Antibody Fv variants against a PilZ domain-containing protein

The target was a PilZ domain-containing protein, and the sequence used may be one domain of it. Its binding site combined a loop, neighboring strands and the edge of a helix.

Target sequence: MDERRDKARHRVLKAGTIEFGGGAIDCTVRNLSDTGAALDVTSPVGIPEHFTLFVQADGTHLSCTVIWRKEKRIGVRFG

Starting antibody Fv: VH: EVQLVQSGAEVKKPGSSVKVSCKASGGTFRKNFISWVRQAPGQGLEWMGVIHVSTGSPDYAQKFQGRVTITADESTSTAYMELSSLRSEDTAVYYCARAPARRDPTVLDYWGQGTLVTVSS VL: NFMLTQPHSVSESPGKTVTISCTRSSGSIDSKSVQWYQQRPGSAPTTVIYRSSNRPSGVPDRFSGSIDSSSNSASLTISGLKTEDEADYYCQSSDDDTDYAVFGGGTKLTVL

Folding the sequences together gives this model.
């Protein structure tokens, strides 16, 4: 909790893809920082705890670990 | 070729709502962003908000937060913008515009023809 | 949270070259791409420059975009001016933190 106050987060709007061994799911990348992001999804059901995020505009792949889930949004840490 | 065709002009009373449609053809709708931009008579362009079509995730300019709702229907390739609590200052031409998902959502490549909304008593 | 400032109007003769400036009030012009839109009277805008210097298909190569980091500005240059170029021109960039679009005030180009 404490370290989140020291990290700048940028409210962005980028197209992303959640990639894992059983599939790929479209997402919208929000609240991006050096260490994490919020991802908007149609449903969090079936998304594993670990996956690769592809950020389409940037052409980058990021390893992700899910920190929290809400009905249409998940929070991830990179790494 | 990508085409964005908008619904027709509307005359509205103050306090009412308007819902403008934007039907896309000639390209991938699901993979894109649709932005809404308005232009009051004799004025410049003003960004209102955007939707990521595949997730239905919208975002809105602060000025319109609470009054604007942007939605998309992938089955009909149509985006919608609804503006509520209309005032005379909302008289404008409303445009939809597309941003390809492989670029930032504000890199607009194709524009609809515009929809005039007139708010008068 | 910034403004993009354009001249209100510019004019030039057919065959000549005109440059329309777009100055960013805070933050770096380099941090986000700059788009340019052309709007003829009574018509919807069309994109003539995206990502600061690229032309969409169908836009003549006499339209060019550039960035000047030292003046924190972008420019649209139109060479070989034609009467059909008479229009309003808007620059647009994005907020660094939100990716919200920010438009310049527009420039009316008159070709005399």
């Amino acid at each position: 909790m404490d370290e989140r106050r020291d990290k700048a987060r940028h409210r962005v709007l980028k197209a992303g893809t959640i990639e894992f061994g059983g599939g790929a799911i479209d997402c919208t990348v929000r609240n991006l920082s050096d260490t994490g992001a919020a991802l908007d999804v149609t449903s969090p059901v079936g998304i594993p705890e670990h996956f690769t995020l592809f950020v389409q505009a940037d052409g980058t792949h990021l390893s992700c670990t899910v920190i929290w889930r809400k009905e249409k949004r998940i929070g991830v840490r990179f790494g | 070729e990508v085409q964005l065709v908008q619904s027709g002009a509307e005359v509205k009373k103050p306090g009412s709502s308007v819902k403008v449609s934007c039907k896309a053809s000639g390209g991938t709708f699901r993979k894109n962003f649709i932005s809404w931009v308005r232009q009051a008579p004799g004025q410049g362009l003003e960004w209102m908000g955007v939707i990521h079509v595949s997730t239905g995730s919208p975002d809105y300019a602060q000025k319109f937060q609470g009054r604007v709702t942007i939605t998309a229907d992938e089955s009909t390739s149509t985006a919608y913008m609804e503006l509520s609590s209309l005032r005379s200052e909302d008289t404008a031409v409303y445009y939809c515009a597309r941003a390809p998902a492989r670029r930032d959502p504000t890199v607009l490549d194709y524009w609809g023809q515009g929809t005039l909304v007139t708010v008068s008593s | 949270n910034f403004m993009l400032t354009q001249p209100h109007s510019v004019s030039e003769s057919p065959g000549k070259t005109v440059t329309i400036s777009c100055t960013r009030s805070s933050g770096s012009i380099d941090s986000k791409s700059v788009q340019w839109y052309q709007q003829r009277p009574g018509s919807a805008p069309t994109t003539v420059i995206y990502r600061s210097s690229n032309r969409p298909s169908g836009v003549p190569d006499r339209f060019s975009g550039s960035i000047d980091s030292s003046s924190n500005s972008a420019s649209l240059t139109i060479s070989g001016l034609k009467t059909e170029d008479e229009a309003d021109y808007y620059c647009q960039s994005s907020d660094d933190d939100t990716d919200y679009a920010v438009f310049g005030g527009g420039t009316k180009l008159t070709v005399l």

Binder residues carry the prefix H: for the heavy chain or L: for the light chain, and target residues have no prefix. Numbering runs sequentially along each chain. All structures and effects on binding were computed, and none was measured.

On the target, the loop from His10 to Leu13 led into strand residues Lys14 and Ala15. Asp26, Cys27, Thr28, Arg30 and Asp40 supplied more strand surface, and Gln56 to Asp58 formed the helical edge. Each mutant was built on and compared with the reference, meaning the best design so far, which was initially the starting Fv.

1. H:P58T replaced a CDR-H2 proline that only grazed Arg30. Its predicted effect on binding was favorable, and the mutant became the reference. H:Thr58 hydrogen-bonded to Arg30 through its backbone, while L:Tyr100 gained a hydrogen bond to Arg11 and L:Asp99 lost one to the Leu13 backbone. Removing the proline ring may have let the main chain turn toward Arg30.

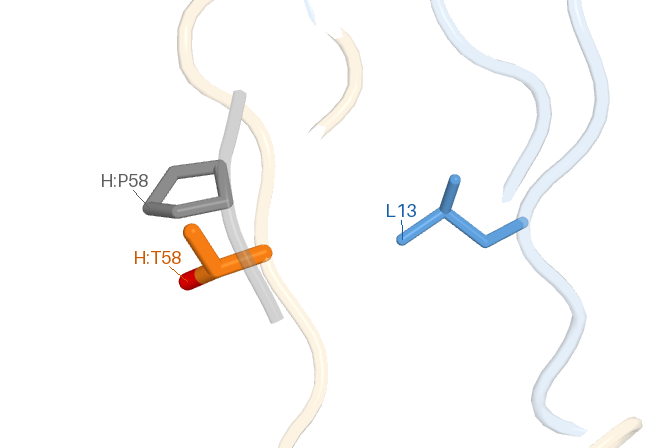
H:P58T is shown with target Leu13, with the old side chain in gray, the new one in orange and the target in blue. Only one of the repeated predictions is pictured each time, with dashes for its possible hydrogen bonds; the text counts only contacts that most of the models share.

2. H:R102S+L:Y100R changed a CDR-H3 arginine at the fringe of Gln56 and Ala57, and a CDR-L3 tyrosine hydrogen-bonded to Arg11. Introducing the pair improved predicted binding, and both were carried forward. H:Ser102 stayed at the fringe, L:Arg100 placed a positive charge near Arg11, and H:Asp59 lost its salt bridge to Arg30. These contacts did not explain the gain, and neither substitution was tested alone.

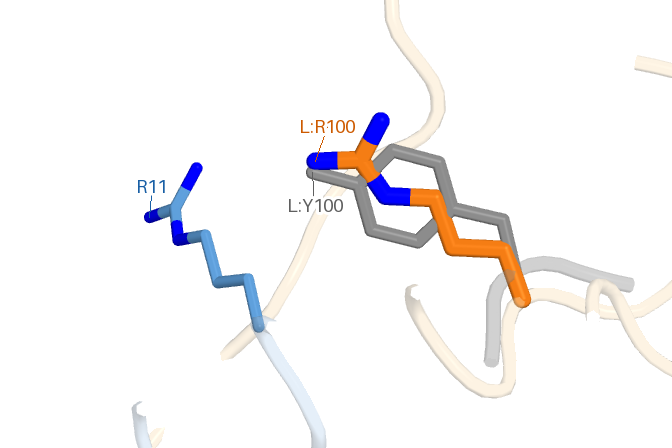
L:Y100R is shown with target Arg11.

3. H:R30M replaced a CDR-H1 arginine that formed a salt bridge with Asp26. The modelled interaction was essentially unaffected, and the reference stayed as it was. H:Met30 made no lasting contact with the target, which suggested that the bridge contributed little. Salt bridges often gain scarcely more from pairing than they cost in lost hydration.

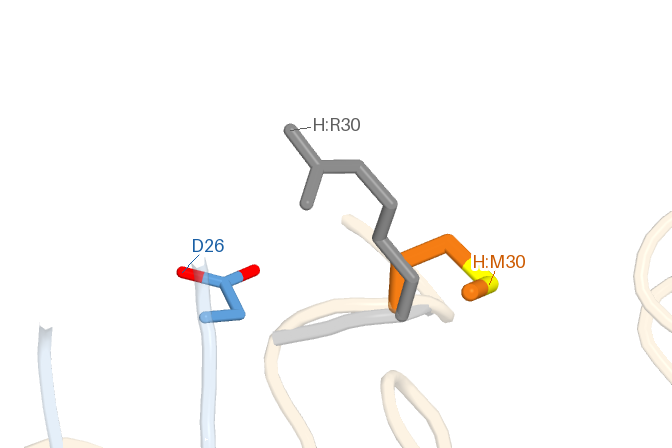
H:R30M is shown with target Asp26.

4. H:S54A removed the hydroxyl from a CDR-H2 serine lying against Asp26. The substitution was predicted to make the Fv bind better, and it joined the reference. H:Ala54 rested against the same residue. The serine had made no hydrogen bond to the target, so alanine may have kept the fit without the cost of partly burying a polar group.

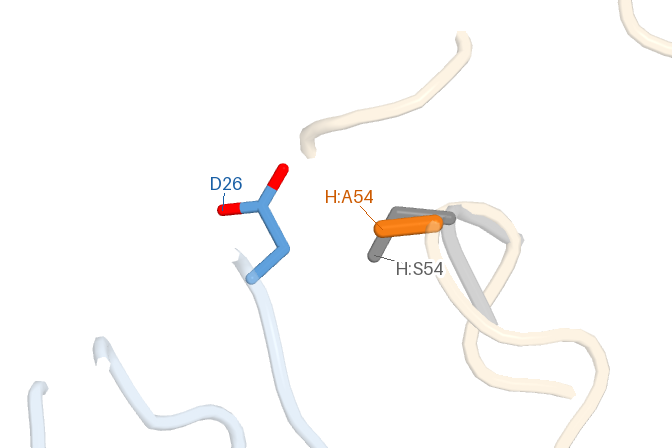
H:S54A is shown with target Asp26.

5. H:H52F exchanged a CDR-H2 histidine that sat against Ala15 and hydrogen-bonded to Thr28. The mutant was a weaker predicted binder than the reference and was set aside. H:Phe52 kept the Ala15 contact but lost the hydrogen bond. H:Ser57 traded its bond to Arg30 for one to Thr28, and H:Lys31 gained a salt bridge to Asp26. The position probably needed the polar nitrogen of histidine as well as its flat ring.

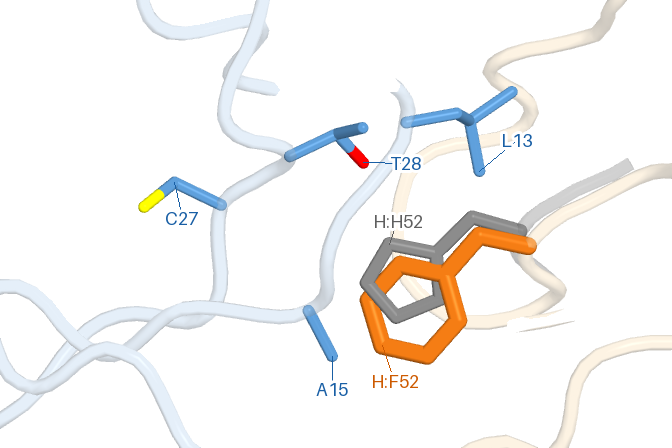
H:H52F is shown with target Leu13, Ala15, Cys27 and Thr28.

6. H:S102Y+H:D104F altered CDR-H3, where the serine skimmed Gln56 and Ala57 and the aspartate paired with Lys14 while lying near the like-charged Asp58. The computed effect on binding was unfavorable, so neither was kept. H:Tyr102 remained peripheral, and H:Phe104 leaned on Lys14 and Ala57. Lys14 also lost the salt bridge it had with L:Asp99 in the reference, although H:Lys31 gained one to Asp26. Nonpolar contact seemed a poor substitute for charge pairing, but the tyrosine may have shared in the loss.

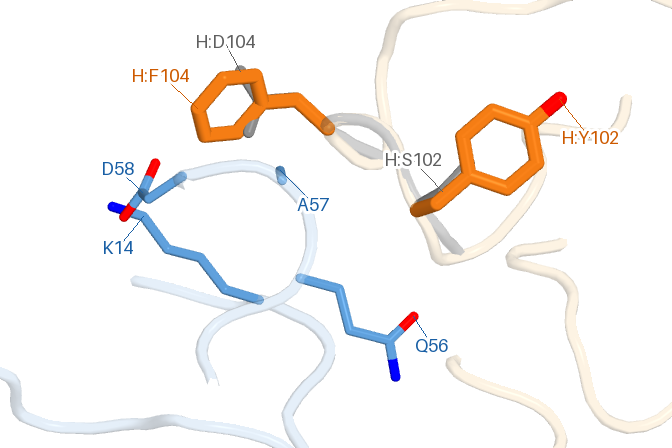
H:S102Y+H:D104F is shown with target Lys14, Gln56, Ala57 and Asp58.

7. H:T55H+L:D97Y changed a CDR-H2 threonine that touched Cys27 and hydrogen-bonded to Thr28, and a CDR-L3 aspartate hydrogen-bonded to His10. Introducing them brought a large decline in predicted binding, and the reference stood. H:His55 kept the threonine's contacts and spread onto Asp26, Asp40 and Val41. L:Tyr97 lay against His10 and Val12, with hydrogen bonds from its backbone to Lys14 and to the backbone of target Leu32. The Fv shifted, bringing H:Asp59 against Leu13 but costing the H:Arg30 bridge to Asp26 and the packing of H:Phe33 with Lys14 and H:His52 with Ala15. Bulk at either position could have displaced it.

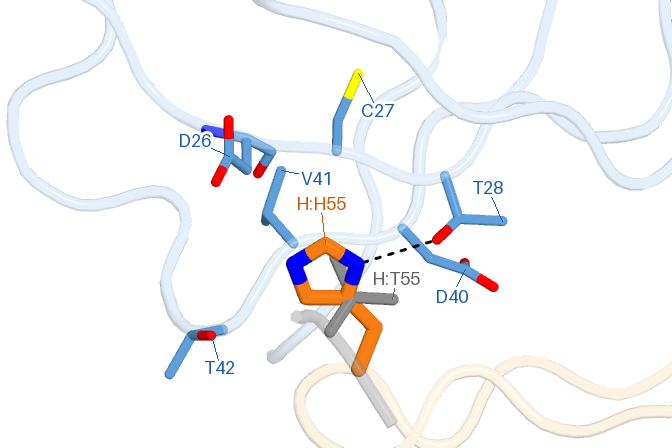
H:T55H is shown with target Asp26, Cys27, Thr28, Asp40, Val41 and Thr42.

8. H:T55E changed only that threonine beside Cys27 and Thr28. The modelled interaction suffered greatly, and the mutant was dropped. H:Glu55 retained those contacts and reached Asp40 and Val41, hydrogen-bonding to the Val41 backbone, while H:Ser57 lost its bond to Arg30. The longer side chain probably crowded the site, and its carboxylate near Asp40 may have added repulsion.

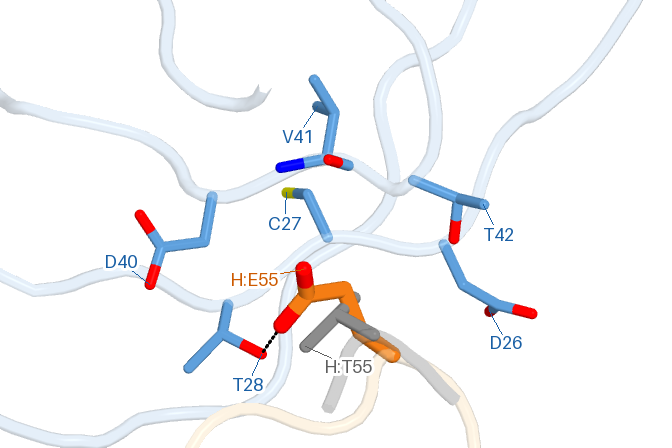
H:T55E is shown with target Asp26, Cys27, Thr28, Asp40, Val41 and Thr42.

9. H:T55F put an aromatic ring in place of the same threonine, the partner of Cys27 and Thr28. It was predicted to make the Fv bind far worse and was not retained. The complex could not be modelled reliably, so its contacts were unknown. Since uncharged phenylalanine and charged glutamate both fared badly, excess size was the simplest shared explanation.

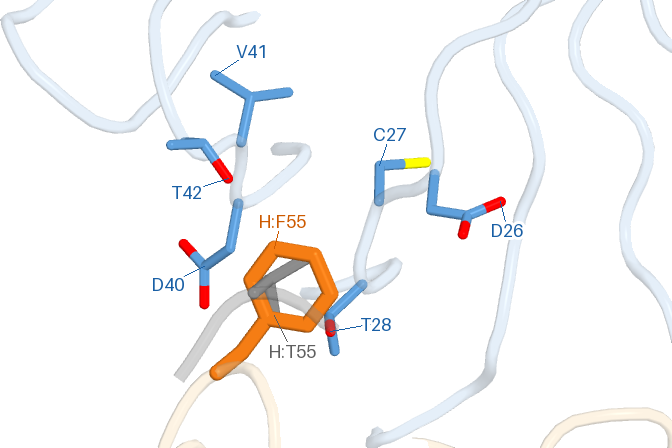
H:T55F is shown with target Asp26, Cys27, Thr28, Asp40, Val41 and Thr42.

10. H:T55R+H:T58L replaced both the threonine at Cys27 and Thr28 and the one whose backbone bonded to Arg30. This mutant was a much weaker predicted binder than the reference and was discarded. No dependable arrangement on the target emerged. A long arginine at H:55 fitted the pattern of crowding, though the part played by H:Leu58 could not be separated.

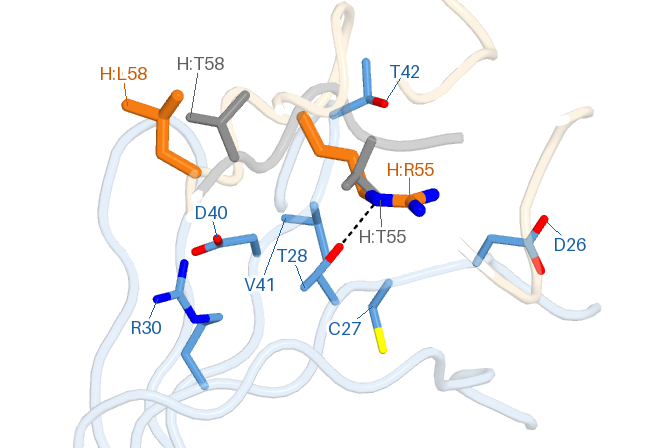
H:T55R+H:T58L is shown with target Asp26, Cys27, Thr28, Arg30, Asp40, Val41 and Thr42.

11. H:D59E+L:T98F changed residues in only glancing contact, the CDR-H2 aspartate with Leu13 and Arg30 and the CDR-L3 threonine with Arg11, Val12 and Leu13. The predicted effect on binding was about neutral, and the reference was unchanged. H:Glu59 formed salt bridges with Arg11 and Arg30, whereas L:Phe98 found no stable partner. L:Asp99 settled against Val12 and lost its bridge to Lys14. The gains and losses may have cancelled.

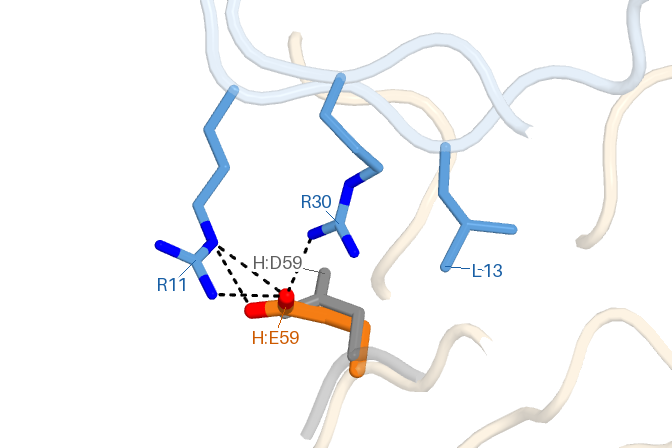
H:D59E is shown with target Arg11, Leu13 and Arg30.

12. L:D99N converted the CDR-L3 aspartate paired with Lys14 into its neutral amide. Introducing it caused a steep fall in predicted binding, so the aspartate stayed. L:Asn99 merely brushed Leu13, and H:Asp104 lost both its bridge to Lys14 and its proximity to Asp58. Because asparagine is nearly the same size as aspartate, the result pointed to charge, and perhaps to cooperation between the chains in holding Lys14.

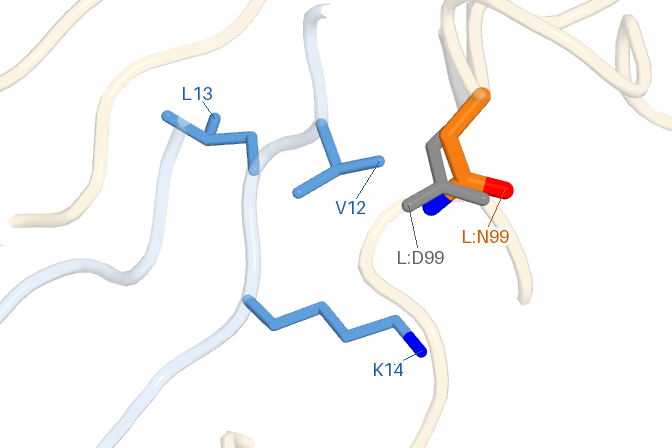
L:D99N is shown with target Val12, Leu13 and Lys14.

13. L:K32L replaced a CDR-L1 lysine whose positive charge lay near Lys14. The Fv was predicted to bind about as well as before, and the substitution was not adopted. L:Leu32 had no persistent target contact, and L:Asp99 gained a hydrogen bond to the Leu13 backbone. Any repulsion from the lysine was probably mild, perhaps offset by the nearby aspartates.

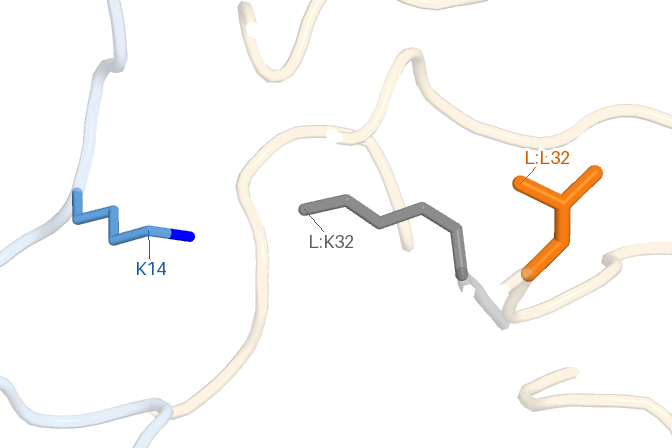
L:K32L is shown with target Lys14.

14. H:D104P replaced the CDR-H3 aspartate that paired with Lys14 near Asp58. The mutant was computed to be a weaker binder than the reference, which remained in place. H:Pro104 made only faint contact with Ala57. L:Asp99 also lost its bridge to Lys14, while H:Lys31 gained one to Asp26. As in mutant 6, pairing with Lys14 seemed worth more than relief from Asp58, although proline may also have reshaped the loop.

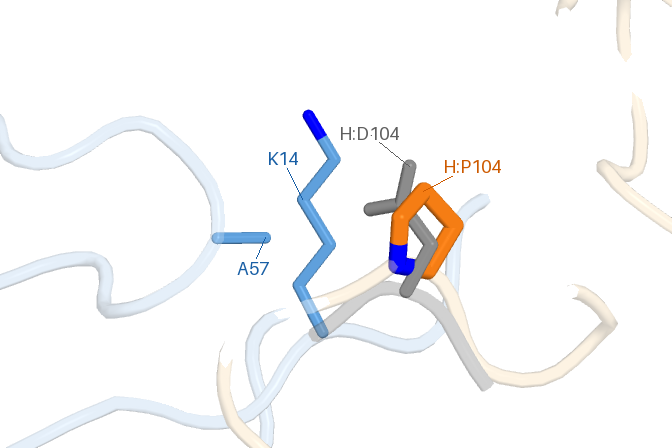
H:D104P is shown with target Lys14 and Ala57.

15. L:D99R reversed the charge of the light-chain partner of Lys14. The predicted interaction suffered severely, and the mutant was rejected. Its placement on the target was too uncertain to assign contacts. Losing the salt bridge and bringing a positive charge toward Lys14 offered a plausible explanation.

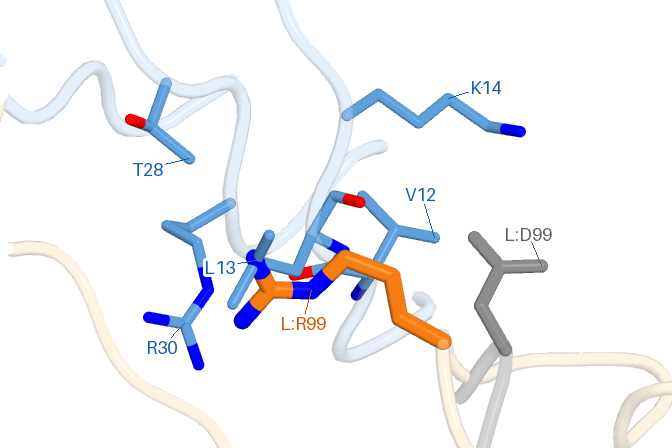
L:D99R is laid onto the pose of the reference, with target Val12, Leu13, Lys14, Thr28 and Arg30.

16. H:S57G+H:T58S shortened adjacent CDR-H2 residues. The serine had nestled against Thr28 and Asp40 and hydrogen-bonded to Arg30 and Asp40, while the threonine backbone bonded to Arg30. The pair was predicted to make binding much worse and was not kept. H:Gly57 had only slight contact with Leu13, Thr28, Arg30 and Asp40, but H:Ser58 preserved the backbone bond. Salt bridges appeared from H:Lys31 to Asp26 and H:Asp59 to Arg11, L:Asp99 lost its bridge to Lys14, and H:Asp104 no longer lay near Asp58. Loss of the H:Ser57 hydroxyl was a likely cause, though it was not isolated.

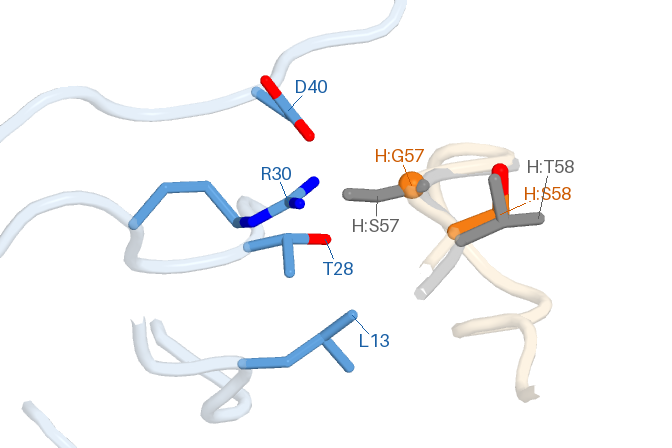
H:S57G+H:T58S is shown with target Leu13, Thr28, Arg30 and Asp40.

17. H:R30K+H:F33R altered CDR-H1, where the arginine paired with Asp26 and the phenylalanine covered Leu13, Lys14 and Ala15. The computed effect on binding was strongly unfavorable, and the reference held. The modelled complex was too uncertain to interpret. Since H:30 had tolerated methionine, suspicion fell on H:F33R, which swapped a nonpolar ring for a positive charge near Lys14, but it was not tested alone.

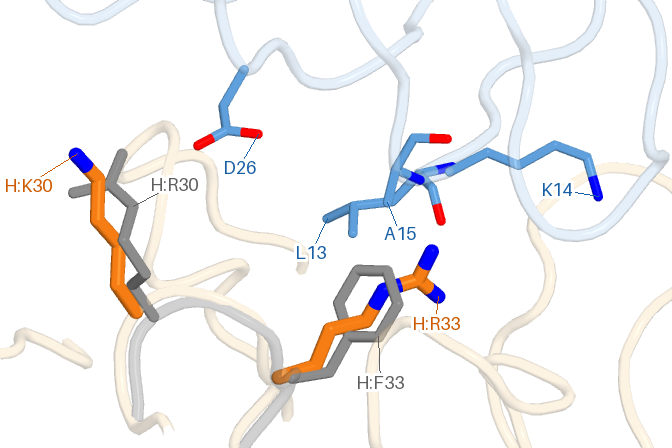
H:R30K+H:F33R is laid onto the pose of the reference, with target Leu13, Lys14, Ala15 and Asp26.

18. L:D99M put a flexible nonpolar side chain in place of the aspartate paired with Lys14. Introducing it lowered predicted binding, and it was not carried forward. L:Met99 lay against Val12, and H:Asp104 lost its bridge to Lys14 and its proximity to Asp58. H:Thr55 gained contact with Asp40, and bridges formed from H:Lys31 to Asp26 and H:Asp59 to Arg30. These additions may have cushioned the loss of charge, which cost less here than with asparagine or arginine.

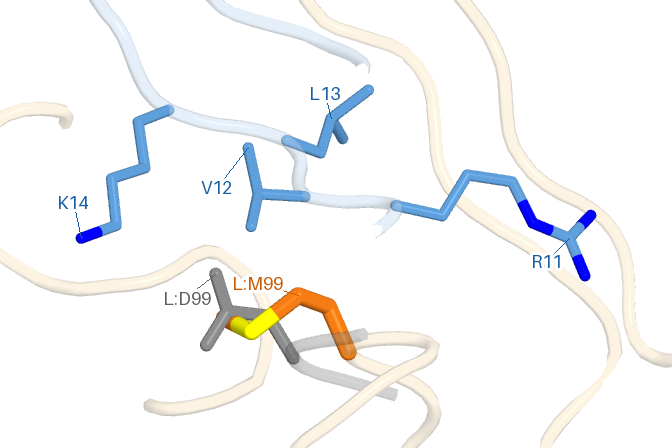
L:D99M is shown with target Arg11, Val12, Leu13 and Lys14.

The best design overall was mutant 4, which carried H:P58T+H:R102S+L:Y100R+H:S54A. It was predicted to bind far better than the starting Fv, and its interface was modelled with confidence.

Final design: VH: EVQLVQSGAEVKKPGSSVKVSCKASGGTFRKNFISWVRQAPGQGLEWMGVIHVATGSTDYAQKFQGRVTITADESTSTAYMELSSLRSEDTAVYYCARAPASRDPTVLDYWGQGTLVTVSS VL: NFMLTQPHSVSESPGKTVTISCTRSSGSIDSKSVQWYQQRPGSAPTTVIYRSSNRPSGVPDRFSGSIDSSSNSASLTISGLKTEDEADYYCQSSDDDTDRAVFGGGTKLTVL

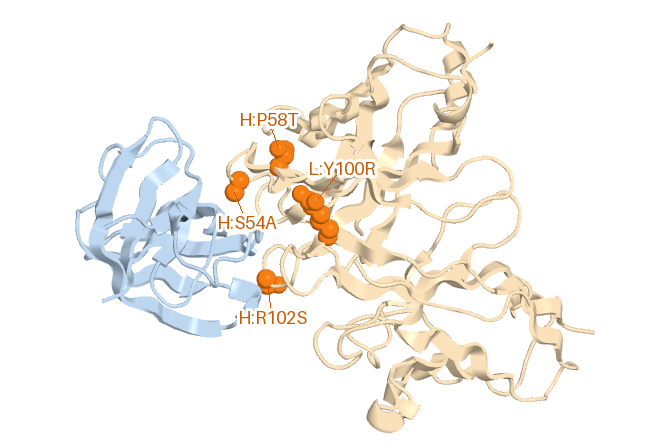
The whole final complex is shown with the target in pale blue, the binder in pale orange and side chains that differ from the start as orange spheres.

Against the target's strands, the predictions favored a compact CDR-H2 with well-placed polar groups. That meant histidine at H:52 and threonine at H:55 to hydrogen-bond with Thr28, and probably serine at H:57 for Arg30 and Asp40. Alanine was preferred to serine at H:54, and threonine to proline at H:58. Every mutant with a larger residue at H:55 was predicted to bind far worse, even when it added contacts.

Around Lys14, the predictions favored aspartates at both L:99 and H:104, and probably a nonpolar ring at H:33 over Leu13 to Ala15. H:Pro105 against Leu13 and L:Asp97 bonded to His10 completed this surface, though their individual worth was untested. H:Ser102 and L:Arg100 were favored as a pair, while H:30 and L:32 tolerated loss of charge. The changes to avoid, on these predictions, were adding bulk at H:55, removing the hydrogen bonds of CDR-H2, and depriving Lys14 of either acidic partner.